# Reshaping a nanobody against a DUF4936 family protein

An arginine stands on a helix of the target, its long, positively charged side chain surrounded by acidic neighbours. That helix, the loop beyond it and a nearby strand form the site considered here, on a DUF4936 family protein from Pseudomonadota. Every structure and outcome below comes from computation, and nothing has been measured.

Target sequence: MVSYYIYYRVRPDLAPSAARATLGALQAALARRTGVRGRLLHRADDAATFMEIYDDVSDADRFEDALRDEVDAHRADELLVPGTSRHMERFVPCA

Starting nanobody: QVQLVESGGGLVQAGGSLRLSCTASGRTSSLYAMAWFRQAPGKERDRVSAILLKSGRTWYHDSVKGRFTISRDNAKNTVYLQMNSLKPEDTAVYYCAAGNWNFNLEESDVDYWGQGTQVTVSS

Backbone model:
């Protein structure tokens, strides 16, 4: 099983509610396609830095392909501070 | 792993055209985006153009908009850069780049690099 931690900074010229609506729609589409429910958080000390969390994914290849599709379809790259990216960390159980 | 092989570089007169190709091999199903970077002597490597492999959505640096066109042939795992109206300022080593996760492929986001191909535009 793989857990995903995806963080990035949203452009300051976007309304916070607009960014959350796009990311919520992205996560809803992922849940419909894959059954994986995500969480959306922001840094306690920086409300423009977001974290998407997807825990205990059993079919990593299927989920990752769906994630690429939905990031593209929702244009999540356009939410970001220009010249920055979505940073992904993949974690597995320690054993 | 993914390997990227560029071709199509060379010497061309100002105002001329050149088409670069980059073919990906290996574990290509995980690729999200591909891009072209260029590095002139003594300068930093800059992103020129990028393409999302599934949707075909593109990005161009302002200095090349209207002159350069990026395209893909997914059946061949190949990305092209058509370079028209070339200027001496376009002289550089051109690198193919690919990434698994980001369309905004900054150099630090690149997962795979090609070896580069020289483009020289004479005045």
């Amino acid at each position: 099983m793989v857990s995903y931690y995806i963080y990035y900074r949203v452009r300051p010229d976007l309304a916070p509610s607009a960014a959350r609506a796009t990311l919520g729609a992205l996560q809803a589409a992922l849940a419909r396609r894959t059954g994986v429910r995500g969480r959306l958080l922001h840094r306690a000390d920086d409300a423009a830095t977001f974290m998407e969390i997807y825990d205990d994914v059993s079919d990593a290849d299927r989920f990752e392909d769906a994630l690429r599709d939905e990031v593209d379809a929702h244009r999540a790259d356009e939410l970001l501070v220009p010249g920055t990216s979505r940073h992904m960390e993949r974690f597995v159980p320690c054993a | 792993q993914v390997q990227l092989v560029e071709s199509g570089g060379g010497l061309v007169q100002a105002g001329g055209s050149l088409r670069l190709s980059c073919t990906a091999s290996g574990r290509t199903s995980s690729l999200y985006a591909m891009a072209w970077f260029r590095q002139a002597p003594g300068k930093e490597r800059d992103r020129v153009s990028a393409i999302l492999l599934k949707s075909g959505r593109t990005w161009y640096h302002d200095s090349v908009k209207g002159r350069f066109t990026i395209s893909r042939d997914n059946a061949k795992n190949t990305v092209y850069l058509q370079m028209n109206s070339l200027k001496p300022e376009d002289t550089a080593v051109y690198y193919c780049a690919a990434g698994n996760w980001n369309f905004n492929l900054e150099e630090s986001d690149v997962d795979y690099w090609g070896q580069g191909t020289q483009v020289t535009v004479s005045s």

Numbering runs sequentially along each chain and follows no antibody scheme. The arginine is target Arg68. At the start, the nanobody's CDR1 lies beside it, CDR2 faces the acids from Asp65 to Glu78, and CDR3 reaches from the helix to Gly83, Ser85, Arg86 and Met88. All mutations are in the nanobody, and each variant is built on and compared with the incumbent, the best design so far.

## N102W

What happens when Asn102 in CDR3 becomes tryptophan?

Result: The variant is predicted to bind more weakly and is dropped. Trp102 keeps the hydrogen bond to the target's Arg86 backbone and trades contact with Ser85 for Met88. However, CDR1 loses its hydrogen bonds to Arg68 and Asp72, which may outweigh any local gain.

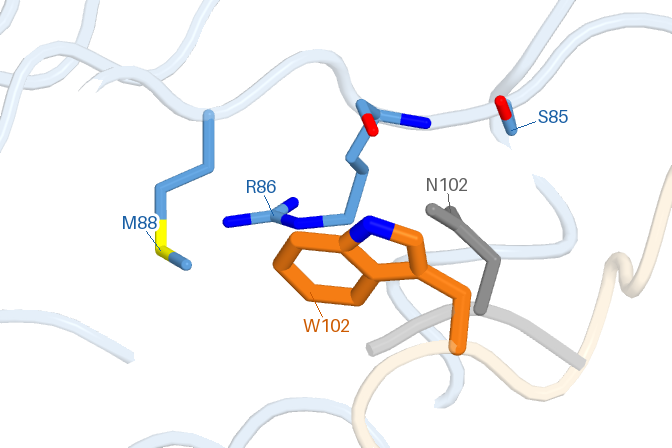
N102W near Ser85, Arg86 and Met88, with the old side chain gray, the new one orange and target residues blue. Dashes in these pictures mark polar contacts in a single prediction; the discussion ignores those that don't recur across predictions.

## Y32K

How does lysine fare in place of CDR1's Tyr32?

Result: Predicted binding is far weaker, so tyrosine stays. Its ring lies against target Arg68 and Asp72, and it hydrogen-bonds to the Asp72 backbone. The lysine variant cannot be placed reliably. Plausibly, a flexible cation makes a poor substitute for a flat ring beside an arginine.

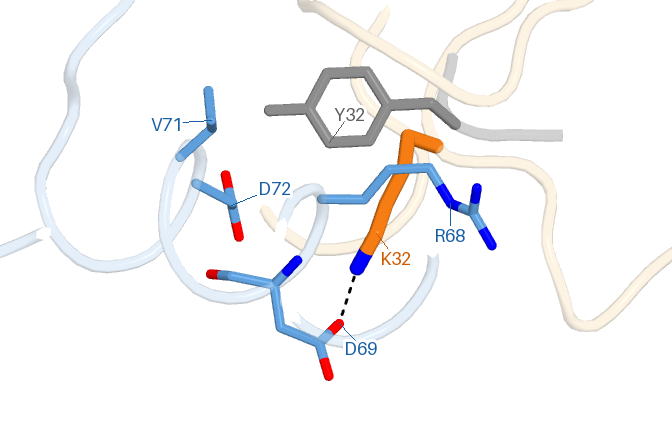
Y32K with target Arg68, Asp69, Val71 and Asp72.

## S30R, Y32R and F103Q

What about arginines at CDR1 positions 30 and 32, with glutamine at 103 in CDR3?

Result: This combination is predicted to bind far more weakly and is discarded. In the incumbent, Ser30 hydrogen-bonds through its backbone to target Arg68, Tyr32 rests on the helix, and Phe103 grazes Asp77. No dependable complex emerges. Repulsion from Arg68 is possible, but no single mutation can be blamed.

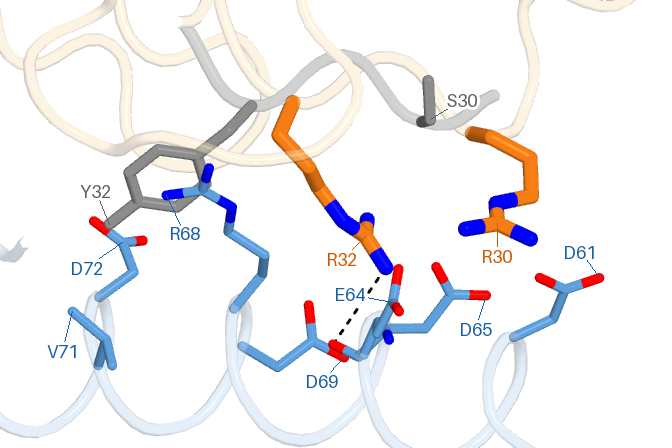
S30R and Y32R near target Asp65, Arg68 and Asp72.

## Y32F, L52V and N102W

Suppose Trp102 comes with Phe32 in CDR1 and Val52 in CDR2?

Result: The model predicts tighter binding, and this becomes the incumbent. Phe32 still lies against target Arg68 and Asp72, without tyrosine's hydrogen bond. Val52 settles against Asp72, which leucine only brushed. Trp102 meets Val71, Arg86 and Met88 and keeps the bond to the Arg86 backbone. Elsewhere, nanobody Asn104 gains a hydrogen bond to the Thr84 backbone, while Ser30 loses its bond to Arg68. Since Trp102 alone was unfavorable, the gain appears to depend on one or both companions.

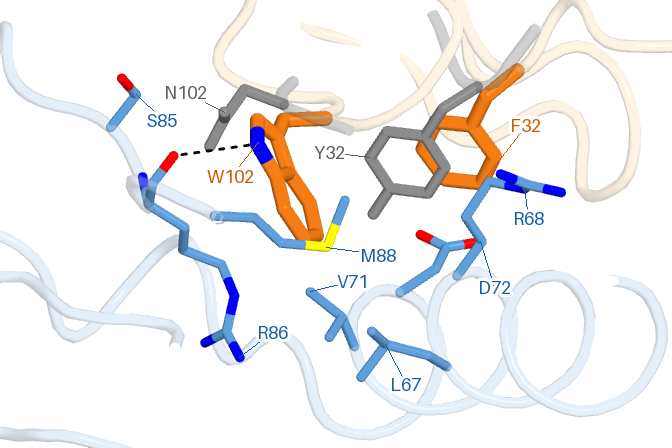
Y32F and N102W with target Arg68, Val71, Asp72, Arg86 and Met88.

## E106I

What follows from replacing CDR3's Glu106 with isoleucine?

Result: Ile106 is predicted to bind more tightly and joins the incumbent. Glutamate touched target Gly83 and Thr84 without forming a salt bridge. Isoleucine covers both and extends to Ser85. This uncharged stretch probably suits a side chain that costs less to strip of water.

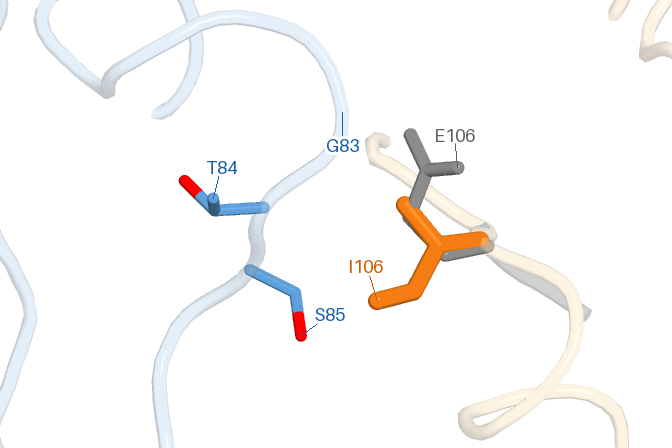
E106I beside target Gly83, Thr84 and Ser85.

## K54R

Does it matter whether CDR2 position 54 is lysine or arginine?

Result: Predicted binding is essentially unchanged, and Lys54 remains. Both form a salt bridge with target Asp69, although arginine loses lysine's additional packing there. Either cation seems adequate.

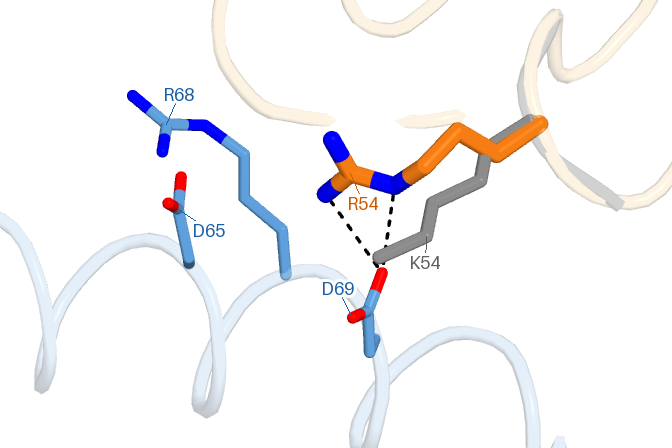
K54R with target Asp65, Arg68 and Asp69.

## N104Y

How does tyrosine do at CDR3 position 104?

Result: Weaker binding is predicted, so the mutation is set aside. Asn104 hydrogen-bonds to the backbones of target Asp77 and Thr84 and lies against Asp77 and Ser85. Tyrosine retains only contact with Asp77, and its bulk apparently offers nothing in compensation.

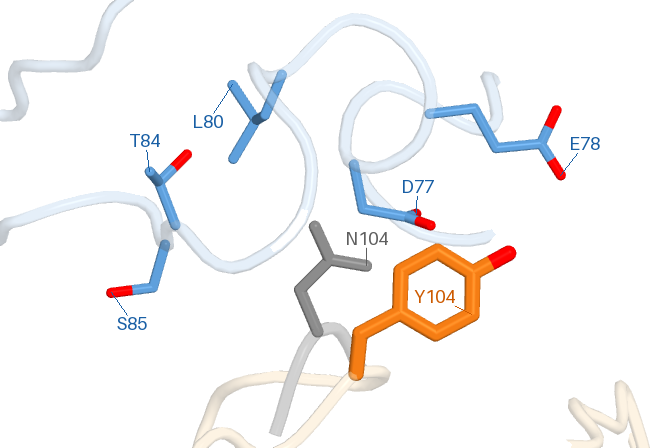
N104Y with target Asp77, Thr84 and Ser85.

## W101F

What if CDR3's Trp101 becomes phenylalanine?

Result: The variant is expected to bind more weakly, and tryptophan stays. Both rings meet target Glu64, Leu67, Arg68 and Met88, but the smaller one presumably fills that space less fully. Nanobody Asn100 also loses its backbone hydrogen bond to Arg68, although Trp102 picks up Val71.

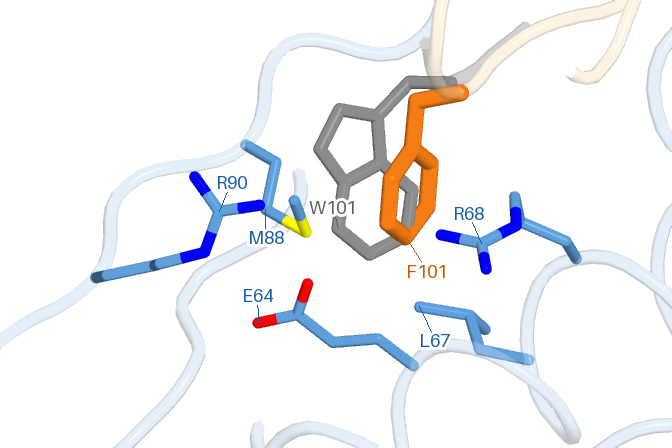
W101F among target Glu64, Leu67, Arg68 and Met88.

## N100T, W102R and N104D

How does CDR3 respond to threonine at 100, arginine at 102 and aspartate at 104?

Result: Predicted binding becomes far weaker, and none is kept. The original residues bond to target Arg68, Arg86, and Asp77 and Thr84, respectively, whereas the variant's placement is too uncertain to read. Arg102 would approach target Arg86, and Asp104 would approach Asp77, so like-charge repulsion is a reasonable but untested explanation.

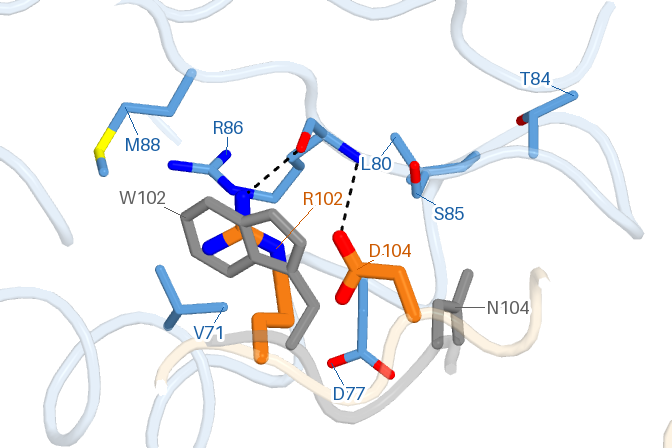
W102R and N104D with target Asp77, Thr84, Arg86 and Met88.

## W101Y

What does tyrosine do in place of Trp101?

Result: It is predicted to bind more weakly, leaving Trp101 in place. Tyrosine hydrogen-bonds to target Glu64 and Arg90 and still touches Arg68 and Met88, but gives up packing against Glu64 and Leu67. Together with phenylalanine, it suggests that broad ring coverage matters more here than added polar bonds.

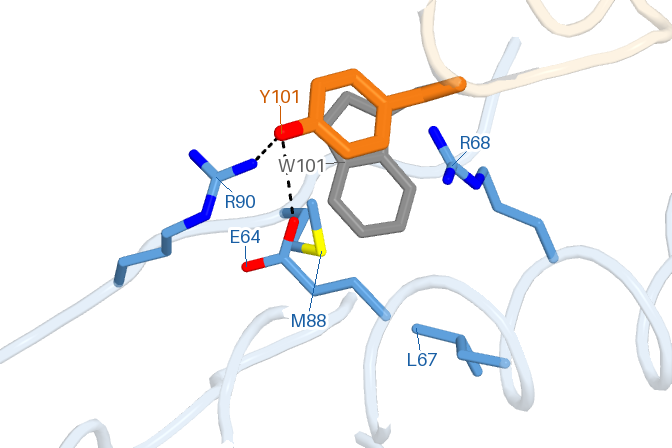
W101Y with target Glu64, Leu67, Arg68, Met88 and Arg90.

## R57N

What happens when CDR2's Arg57 becomes asparagine?

Result: Far weaker binding is predicted, and arginine is retained. Arg57 forms salt bridges with target Asp72, Asp77 and Glu78 while lying against the like-charged Arg75. Asparagine manages only a hydrogen bond to Asp72, and small gains in CDR3 do not compensate. Attraction to the acids seems to outweigh any repulsion from Arg75.

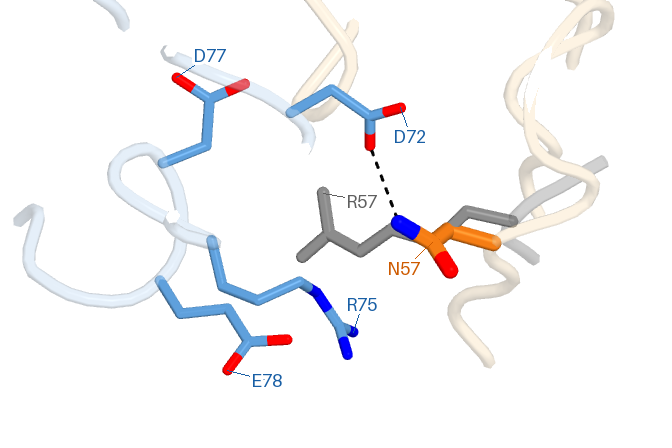
R57N with target Asp72, Arg75, Asp77 and Glu78.

## N100Q

What about lengthening CDR3's Asn100 to glutamine?

Result: The two are predicted to bind about equally, so Asn100 stays. The hydrogen bond to target Arg68 comes from the nanobody backbone and survives, which probably explains the indifference.

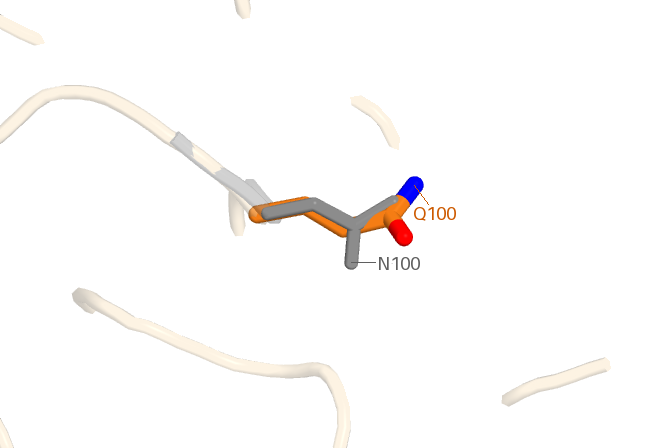
N100Q, with no target residue close enough to be drawn.

## S55V, R57S and F103L

Suppose CDR2 takes Val55 and Ser57, and CDR3 takes Leu103?

Result: This variant is predicted to bind far more weakly and is abandoned. It yields no trustworthy arrangement. Valine lacks the hydroxyl that Ser55 can offer target Asp72, Ser57 cannot form salt bridges, and Phe103 only skimmed Asp77. Given R57N, losing arginine could suffice, though the effects are not separated.

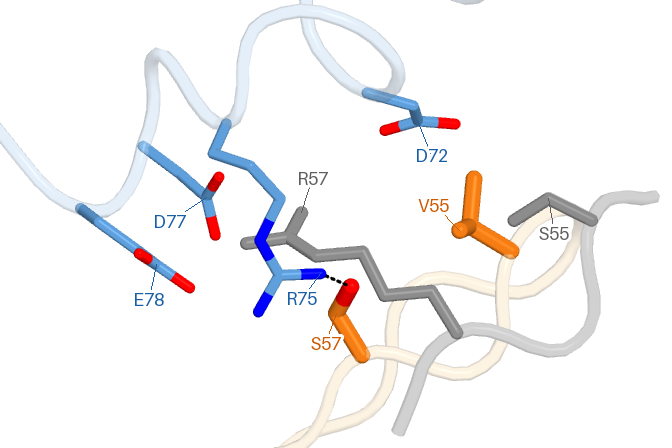
S55V and R57S near target Asp72, Arg75, Asp77 and Glu78.

## F32Y

What if CDR1 position 32 returns to tyrosine?

Result: The reversal is predicted to weaken binding, so Phe32 stays. Both rings lie against target Arg68 and Asp72, and the contacts do not explain the difference. Tyrosine's earlier hydrogen bond does not return, so its hydroxyl may go unrewarded in this background.

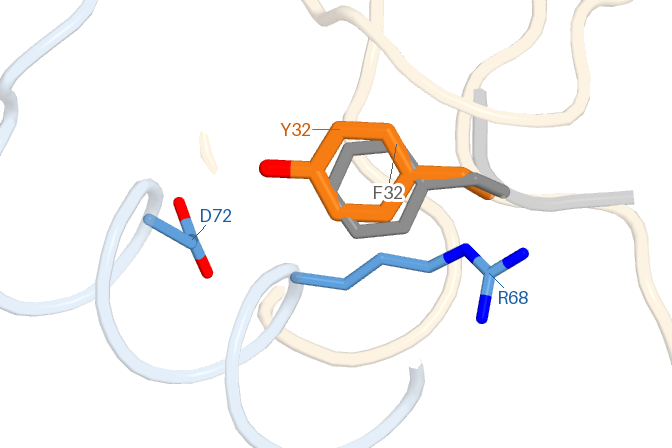
F32Y against target Arg68 and Asp72.

## R57P

How does proline fare at CDR2 position 57?

Result: The prediction is for far weaker binding, and Arg57 remains. No reliable complex is found. Like asparagine and serine, proline has no charge to offer target Asp72, Asp77 and Glu78, and it may also distort the nanobody backbone.

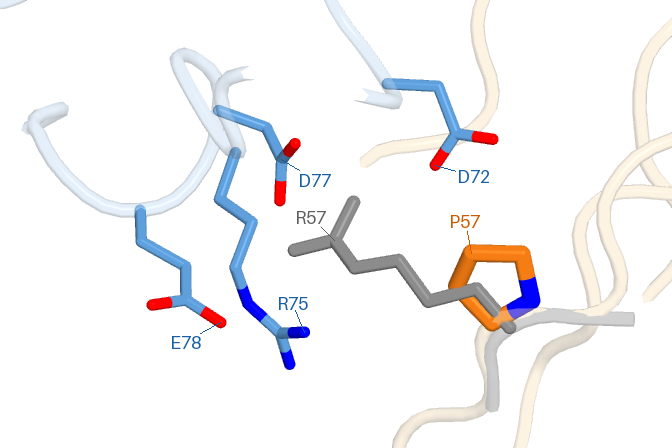
R57P laid onto the earlier design's pose, with target Asp72, Arg75, Asp77 and Glu78.

## F32Q

What does glutamine do in place of Phe32?

Result: Gln32 is predicted to bind more weakly and is not adopted. It touches target Arg68 but leaves Asp72. Nanobody Phe103 now meets Arg68, Val71 and Asp72, while Val52 loses Asp72, Asn100 its bond to Arg68, and Trp101 its contact with Leu67. The ring at 32 may help organize its neighbours.

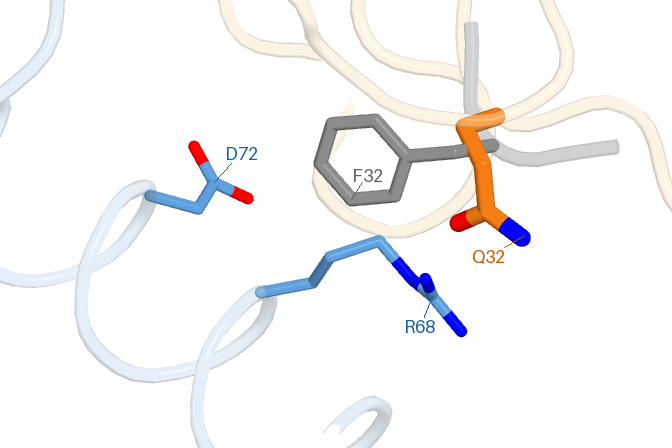
F32Q with target Arg68 and Asp72.

## N104P

What happens when CDR3's Asn104 becomes proline?

Result: This variant is predicted to bind more tightly and becomes the incumbent. Proline gives up the hydrogen bonds to the target's Asp77 and Thr84 backbones and only grazes Asp77, so contacts do not explain the gain. It may stiffen CDR3 in a useful shape, a compensation tyrosine could not provide.

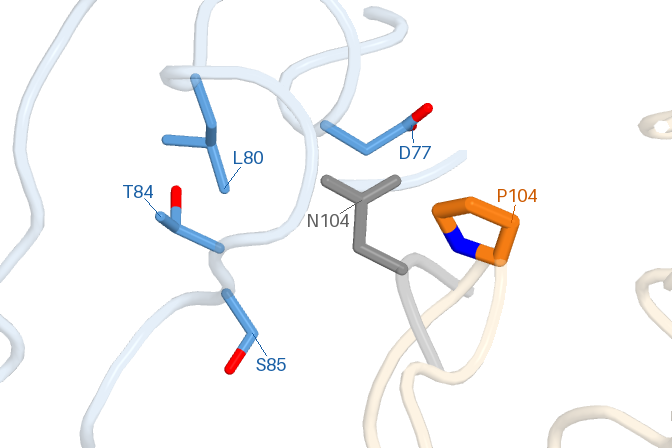
N104P with target Asp77, Leu80, Thr84 and Ser85.

## What this target wants from a binder

The best design carries Y32F, L52V, N102W, N104P and E106I. It is predicted to bind far more tightly than the starting nanobody, with a confidently modelled interface.

Final nanobody: QVQLVESGGGLVQAGGSLRLSCTASGRTSSLFAMAWFRQAPGKERDRVSAIVLKSGRTWYHDSVKGRFTISRDNAKNTVYLQMNSLKPEDTAVYYCAAGNWWFPLIESDVDYWGQGTQVTVSS

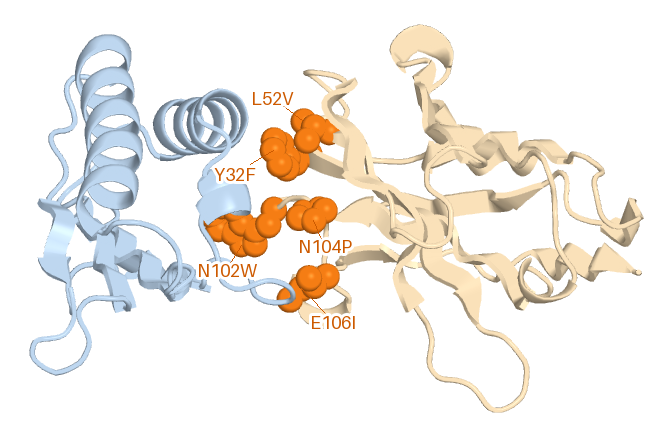
The final complex, with the target pale blue, the nanobody pale orange and side chains that differ from the start as orange spheres.

The predictions favor aromatic rings on both sides of the binder's contact with target Arg68: Phe32 toward Asp72, and Trp101 toward Leu67 and Met88. Trp102 extends this surface to Arg86, though it appears in an improved design only alongside Phe32 and Val52. The models also prefer isoleucine at 106 over the target's Gly83 to Ser85 stretch, and proline at 104.

Facing the target's acids, they favor Arg57 for the Asp72, Asp77 and Glu78 cluster and accept lysine or arginine at 54 for Asp69. Nanobody Ser55 and Asp109 supply hydrogen bonds to Asp72 and Ser85, though neither is tested alone. Position 100 contributes through its backbone and tolerates glutamine.

They disfavor removing Arg57, shrinking Trp101, putting charged or polar side chains at 32, and placing tyrosine at 104.